# Designing a minibinder for quinol monooxygenase YgiN

The target is quinol monooxygenase YgiN from Actinomycetes.

Target sequence: MHVLAEVRIGDLEQFLDVFADEGLGVRKGHGCRGTQVFTPADEDGRVVVLLDFPDHAAFEAFRTDPDAPPVMRRGGAQGPPTFTVLERVGVFPH

Starting binder sequence: SPDKPTRVEIEGEIARFVYADGRVLPSPIWDRDAFLARIRELAGSPEALTPEQAAELMEHYVMRV

Computed backbone of the complex, before any changes:
Amino acid sequence: MHVLAEVRIGDLEQFLDVFADEGLGVRKGHGCRGTQVFTPADEDGRVVVLLDFPDHAAFEAFRTDPDAPPVMRRGGAQGPPTFTVLERVGVFPH
Amino acid sequence: SPDKPTRVEIEGEIARFVYADGRVLPSPIWDRDAFLARIRELAGSPEALTPEQAAELMEHYVMRV
């Protein structure tokens, strides 16, 4: 199950450092299987994260964990992420 | 309206959004100091929030989908 997270950040290096350390601990604690982090081309101050959770219950437990916001703020997140739960409707290998 | 919370209860780092039909949506607060400051600015206290103001808090100040 994939979730798209969008958030404004103050500093990409600070964000990635926290995301890879403390942030990993929170995500892995809720069974997150992997992440990809993107920035919009030619744009600063925003990241897009693709999260891979085993099911909706695991993501809901992560979303409702009160330990997650302080970690995200330490990574320079300027507000709560916007989450979009995704359903895979196709795969087109090349 | 039934689509907006009618009350906000705060317990530690969790805001509980209560609806007219009795549903409760517990949501982790993004930043407790900023959340409380915004409540004071909007209405003075959690009990004085309108449904529209409570929905603004839910949209911008908590971990939501």

All structures and effects on binding described here are a prediction model's guesses, presumably reasonable but never measured.

## The binder's C-terminal tail

The first candidate changes binder Val62 to Leu, Met63 to Trp and Val65 to Ala. Val62 grazes target Pro80, and Val65 rests against target Phe59 and Arg63. Met63 lies among target Pro69, Met72, Pro80, Pro81 and Phe83, with a backbone hydrogen bond to Arg63. The result is a poorer predicted binder than the start, with no reliable placement on the target. Tryptophan may crowd the methionine site, but the three effects cannot be separated.

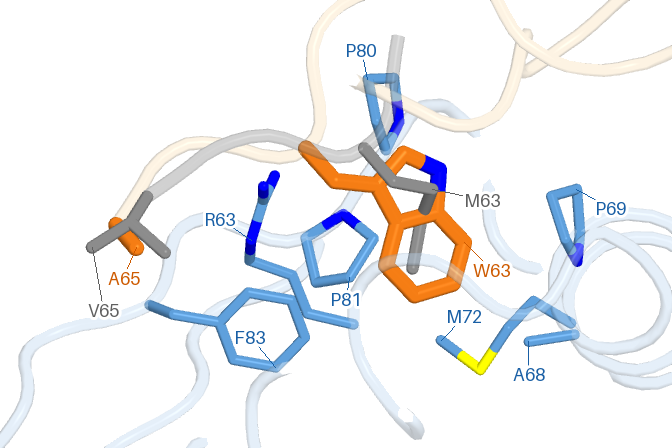
Met63 to Trp and Val65 to Ala, with old side chains gray, new ones orange, and target residues including Arg63, Met72 and Phe83 blue. Throughout, dashed lines are the polar contacts of just the one model drawn; some don't hold up in repeat predictions, and the text doesn't count them.

Next, binder Val65, beside target Phe59 and Arg63, changes to Pro. This is predicted to stabilize the complex and gives the best design so far. Pro65 touches only target Arg63, while binder Pro26 gains a backbone hydrogen bond to that arginine and binder Pro28 reaches target Pro69. Proline's restricted backbone may help seat the tail.

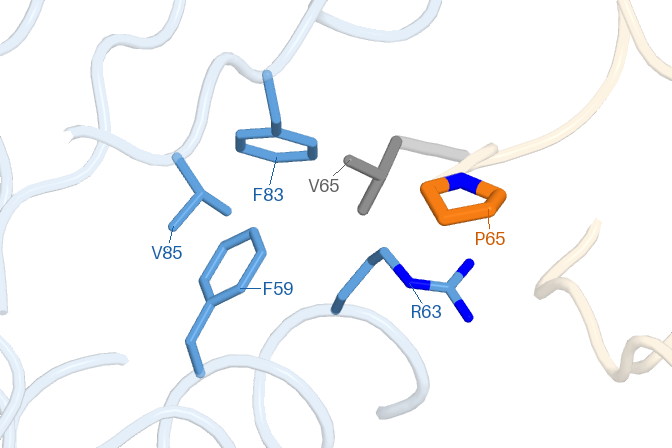
Val65 to Pro, with target Phe59, Arg63, Phe83 and Val85.

## The third strand, the following loop and the tail

Binder Trp30 changes to Leu. The tryptophan lies against target Pro69, Met72, Arg73, Ala77, Gly79 and Pro80, with a backbone hydrogen bond to Arg73. The modelled interaction gets much weaker, and no dependable bound arrangement emerges. Leucine is hydrophobic too, but probably cannot cover the surface spanned by the flat indole ring.

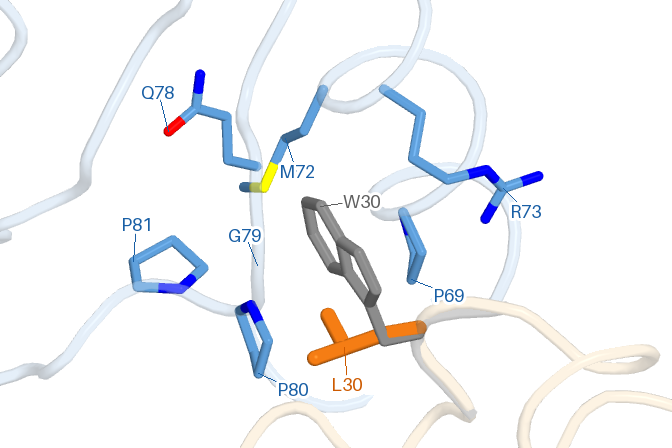
Trp30 to Leu, overlaid on the earlier pose, with target Pro69, Met72, Arg73 and Pro80.

Binder Pro26, whose backbone hydrogen-bonds to target Arg63, changes to Glu. The mutation is predicted to be neutral, and proline stays. Glu26 has no lasting target contact and binder Pro28 leaves target Arg63, while binder Asp31 settles against target Arg73. These shifts may offset one another.

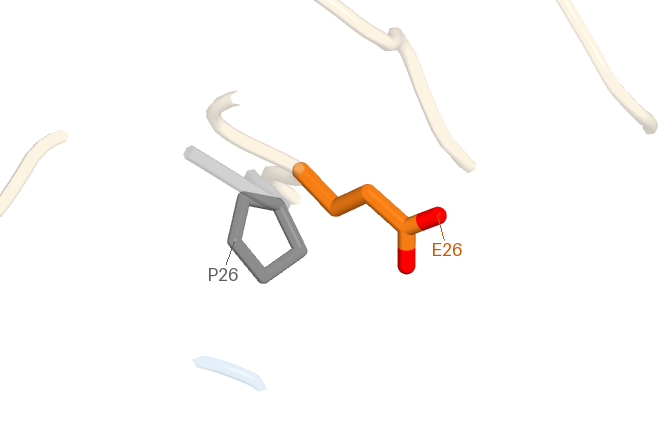
Pro26 to Glu, with no target residue near enough to be drawn.

Another candidate combines binder Glu13 to Phe, His60 to Phe and Met63 to Ala. Glu13 and His60 only brush target Pro66 and Pro80, respectively, whereas Met63 contacts target Arg63, Pro69, Met72, Pro81 and Phe83. It scores far below the best design so far and cannot be placed with confidence. Alanine probably leaves the nonpolar methionine site empty, although either phenylalanine could contribute.

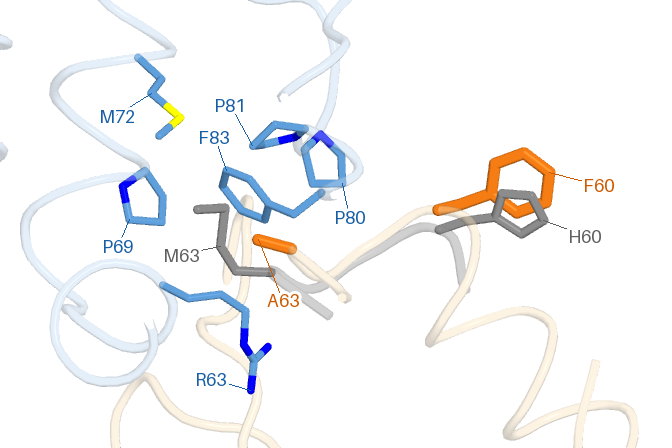
Met63 to Ala and His60 to Phe, with target Pro69, Met72, Pro80 and Phe83.

Binder Trp30, which spans target residues from Pro69 to Pro80, now changes to Tyr. The mutation is predicted to be deleterious. Tyr30 nevertheless keeps the same contacts and adds hydrogen bonds to the backbone of target Arg73 and Ala77. Binder Asp31 gains contact with target Arg73, and binder Pro26 loses its bond to target Arg63. Since tyrosine costs less than leucine, a broad aromatic face seems to matter here, perhaps more than extra hydrogen bonds.

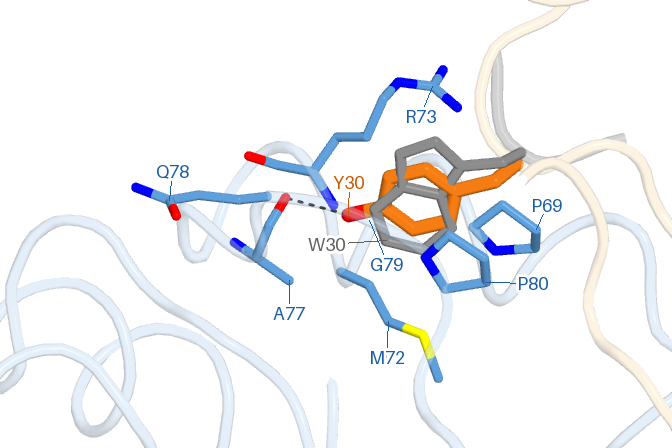
Trp30 to Tyr, with target Pro69, Met72, Arg73 and Ala77.

The binder mutations Asp31 to Trp, His60 to Val and Arg64 to Tyr come together. The old residues make only glancing contacts: Asp31 with target Arg73, His60 with Pro80, and Arg64 with Arg63 and Phe83. This is a much poorer predicted binder, lacking a convincing pose. Such faint contacts do not explain the loss.

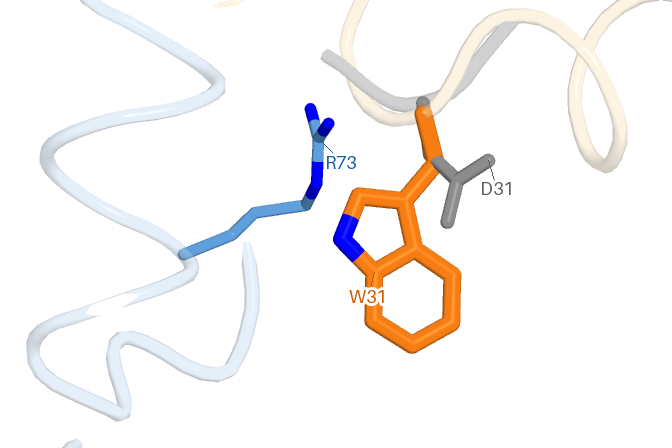
Asp31 to Trp, overlaid on the earlier pose, with target Arg73.

Binder Val62, at the edge of target Pro80, changes to Phe. This is predicted to destabilize the complex greatly. Phe62 merely skims target Arg63, Pro80 and Pro81. The ring finds no snug site and may disturb the tail, though the contacts leave the cause unclear.

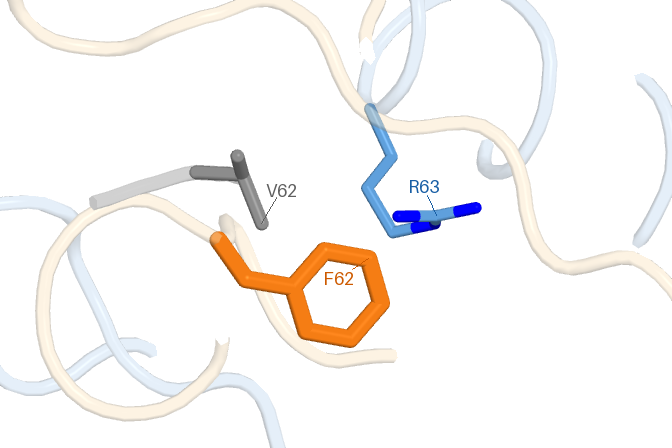
Val62 to Phe, with target Arg63.

## The strand beside target Thr64 and the interface rim

The next candidate changes binder Glu13 to Asp, Pro28 to Ala and Met58 to Leu. Glu13 grazes target Pro66, Pro28 lies along target Arg63 through Pro66 and against Pro69, and Met58 has no persistent target contact. The modelled interaction gets much stronger, and all three mutations join Pro65 in the best design so far.

Ala28 touches target Thr64 and Pro69 and forms a backbone-to-backbone hydrogen bond with Arg63. Binder Pro26, Asp31 and Met63 gain packing against target Thr64, Arg73 and Arg63, respectively, while Asp13 and Leu58 add no contacts. Alanine has the backbone NH that proline lacks, which plausibly allows the new bond, but its contribution is not isolated.

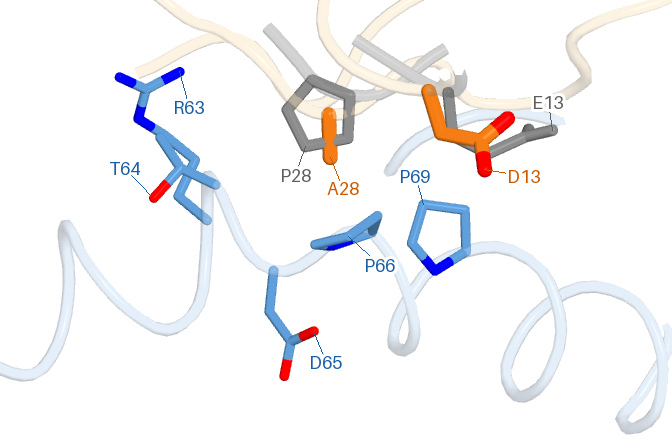
Pro28 to Ala and Glu13 to Asp, with target Arg63, Thr64, Pro66 and Pro69.

On this background, binder Asp31 changes to Glu, Val62 to Asp and Arg64 to Ala. Asp31 leans on target Arg73, Val62 brushes target Pro80, and Arg64 brushes target Arg63 and Phe83. The combination is predicted to be strongly deleterious, and its position on the target is uncertain. A new charge beside a largely nonpolar patch is one possible cause.

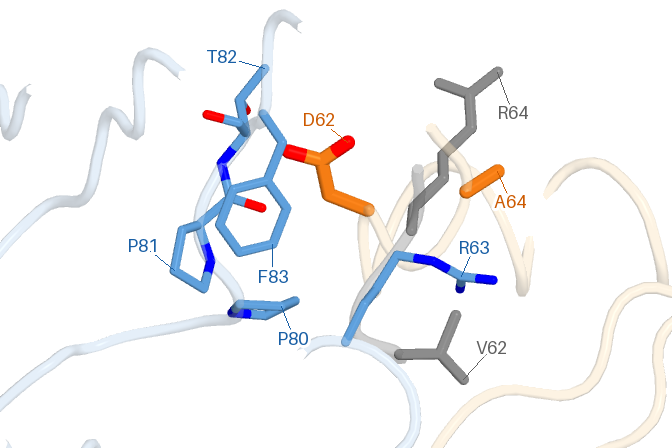
Val62 to Asp and Arg64 to Ala, overlaid on the earlier pose, with target Arg63, Pro80 and Phe83.

Binder Arg64, in slight contact with target Arg63 and Phe83, changes to His. The candidate scores about level with the best design so far and is not adopted. His64 makes the same faint contacts, suggesting that arginine's length and charge are dispensable here.

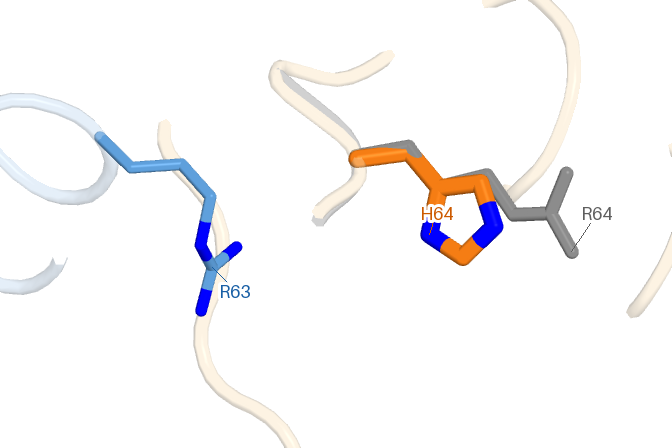
Arg64 to His, with target Arg63.

## The surface around target Pro69 and Pro80

Binder Trp30 to Glu is combined with His60 to Glu and Met63 to Trp. Trp30 and Met63 share target Pro69 and Met72 among their partners, while His60 just reaches target Pro80. The candidate is a far poorer predicted binder, with no trustworthy pose. Charge in one nonpolar site and extra bulk in the other could both be responsible.

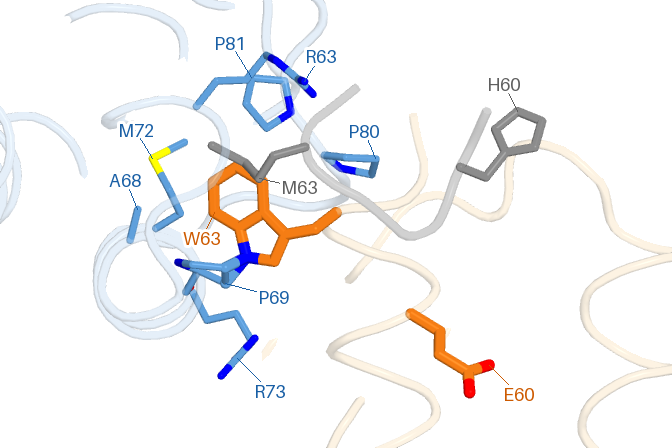
Met63 to Trp and His60 to Glu, with target Pro69, Met72, Pro80 and Pro81.

Binder Ala28 changes to Pro, Leu58 to Ala and Met63 to Trp. Ala28 bonds to the backbone of target Arg63, Leu58 has no regular target partner, and Met63 nestles among target Arg63, Pro69, Met72, Pro81 and Phe83. The modelled interaction gets far weaker, and the binder has no clear placement. Proline removes a backbone donor and tryptophan may fit badly, but their shares are unknown.

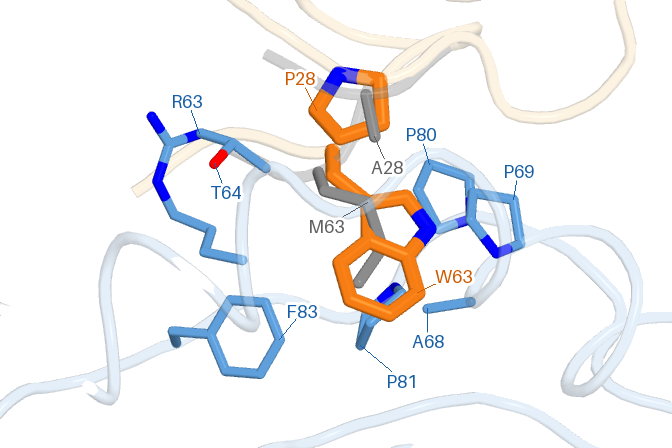
Met63 to Trp and Ala28 to Pro, with target Arg63, Thr64, Pro69 and Phe83.

The next mutations are binder Trp30 to Val, Tyr61 to Trp and Val62 to Tyr. Trp30 covers the patch around target Met72 and Arg73, and the other two graze target Pro80. Together they are predicted to destabilize the complex severely, leaving no reliable contacts to inspect. Losing the indole and enlarging position 62 are both plausible causes, given the earlier single mutations.

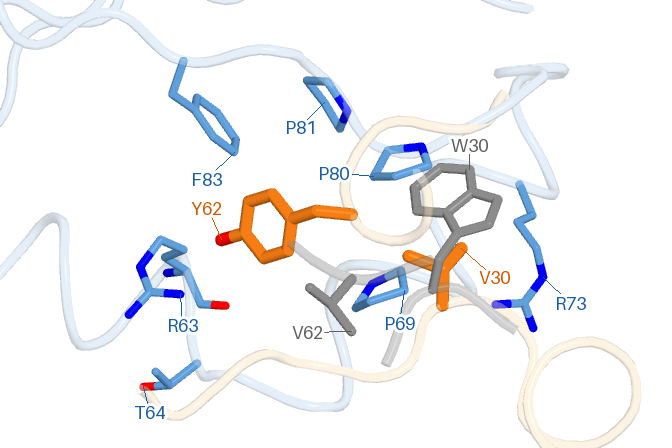
Trp30 to Val and Val62 to Tyr, overlaid on the earlier pose, with target Pro69, Arg73 and Pro80.

## The contacts around target Arg63

Binder Pro26 changes to Glu, Ala28 to Gly and Val62 to Tyr. Pro26 and Ala28 both touch target Thr64 and hydrogen-bond to Arg63, while Val62 skims target Pro80. The candidate scores far below the best design so far, and its pose is unresolved. Glu26 was neutral in an earlier background, so glycine's flexibility or tyrosine's bulk seems the likelier cause.

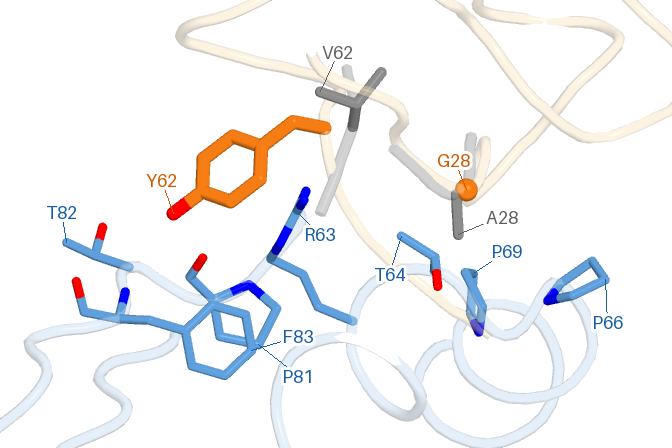
Ala28 to Gly and Val62 to Tyr, overlaid on the earlier pose, with target Arg63, Thr64 and Pro69.

Another candidate changes binder Pro26 to Val, Asp31 to Arg and Tyr61 to Ser. Pro26 meets target Arg63 and Thr64, Asp31 meets target Arg73, and Tyr61 brushes target Pro80. The set is predicted to be highly deleterious and yields no well-defined complex. Binder Arg31 might repel target Arg73, although it is not tested alone.

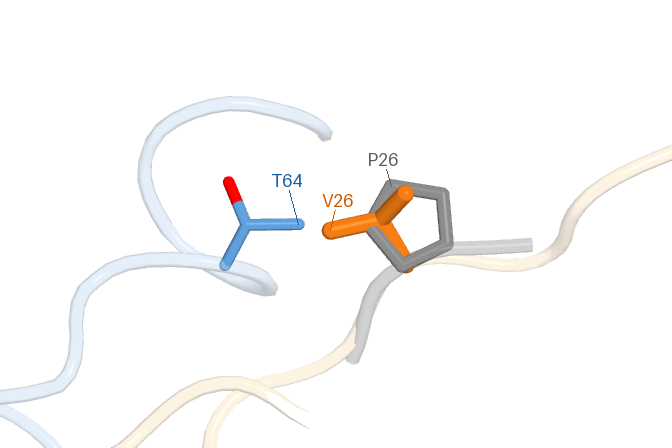
Pro26 to Val, overlaid on the earlier pose, with target Thr64.

Binder Pro65, resting on target Arg63, changes to Leu. The modelled interaction gets weaker. Leu65 reaches target Phe59 as well as Arg63, but binder Ala28 loses its backbone bond to that arginine. Valine and leucine both touch Phe59 yet trail proline, suggesting that a constrained tail matters more than this contact.

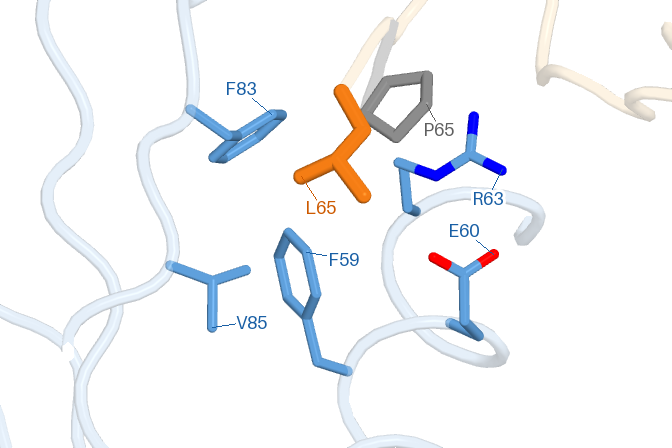
Pro65 to Leu, with target Phe59, Arg63 and Phe83.

## The whole interface

The best design overall carries Glu13 to Asp, Pro28 to Ala, Met58 to Leu and Val65 to Pro. It is a far better predicted binder than the start, with a confidently modelled interface.

Final binder sequence: SPDKPTRVEIEGDIARFVYADGRVLPSAIWDRDAFLARIRELAGSPEALTPEQAAELLEHYVMRP

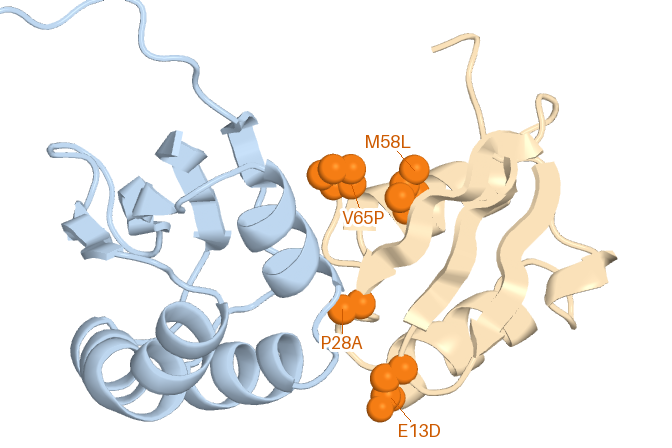
The final complex, with the target pale blue, the binder pale orange and side chains that differ from the start as orange spheres.

The predictions favor two nonpolar binder anchors around target Pro69 and Met72. Position 30 prefers tryptophan's broad ring, with tyrosine poorer and leucine much poorer. Position 63 appears to suit flexible methionine, although alanine and tryptophan are tested only alongside other mutations.

They also favor surrounding target Arg63 with hydrogen bonds from binder Pro26, Ser27, Ala28 and Met63, and with packing from a proline at 65. Position 28 seems to suit a small side chain with a free backbone NH, though the one combination containing glycine fares badly. Glutamate at binder position 26 and histidine at 64 are tolerated. The predictions argue against a bulky ring at 62, and against assuming that residues with only faint target contacts can be changed freely.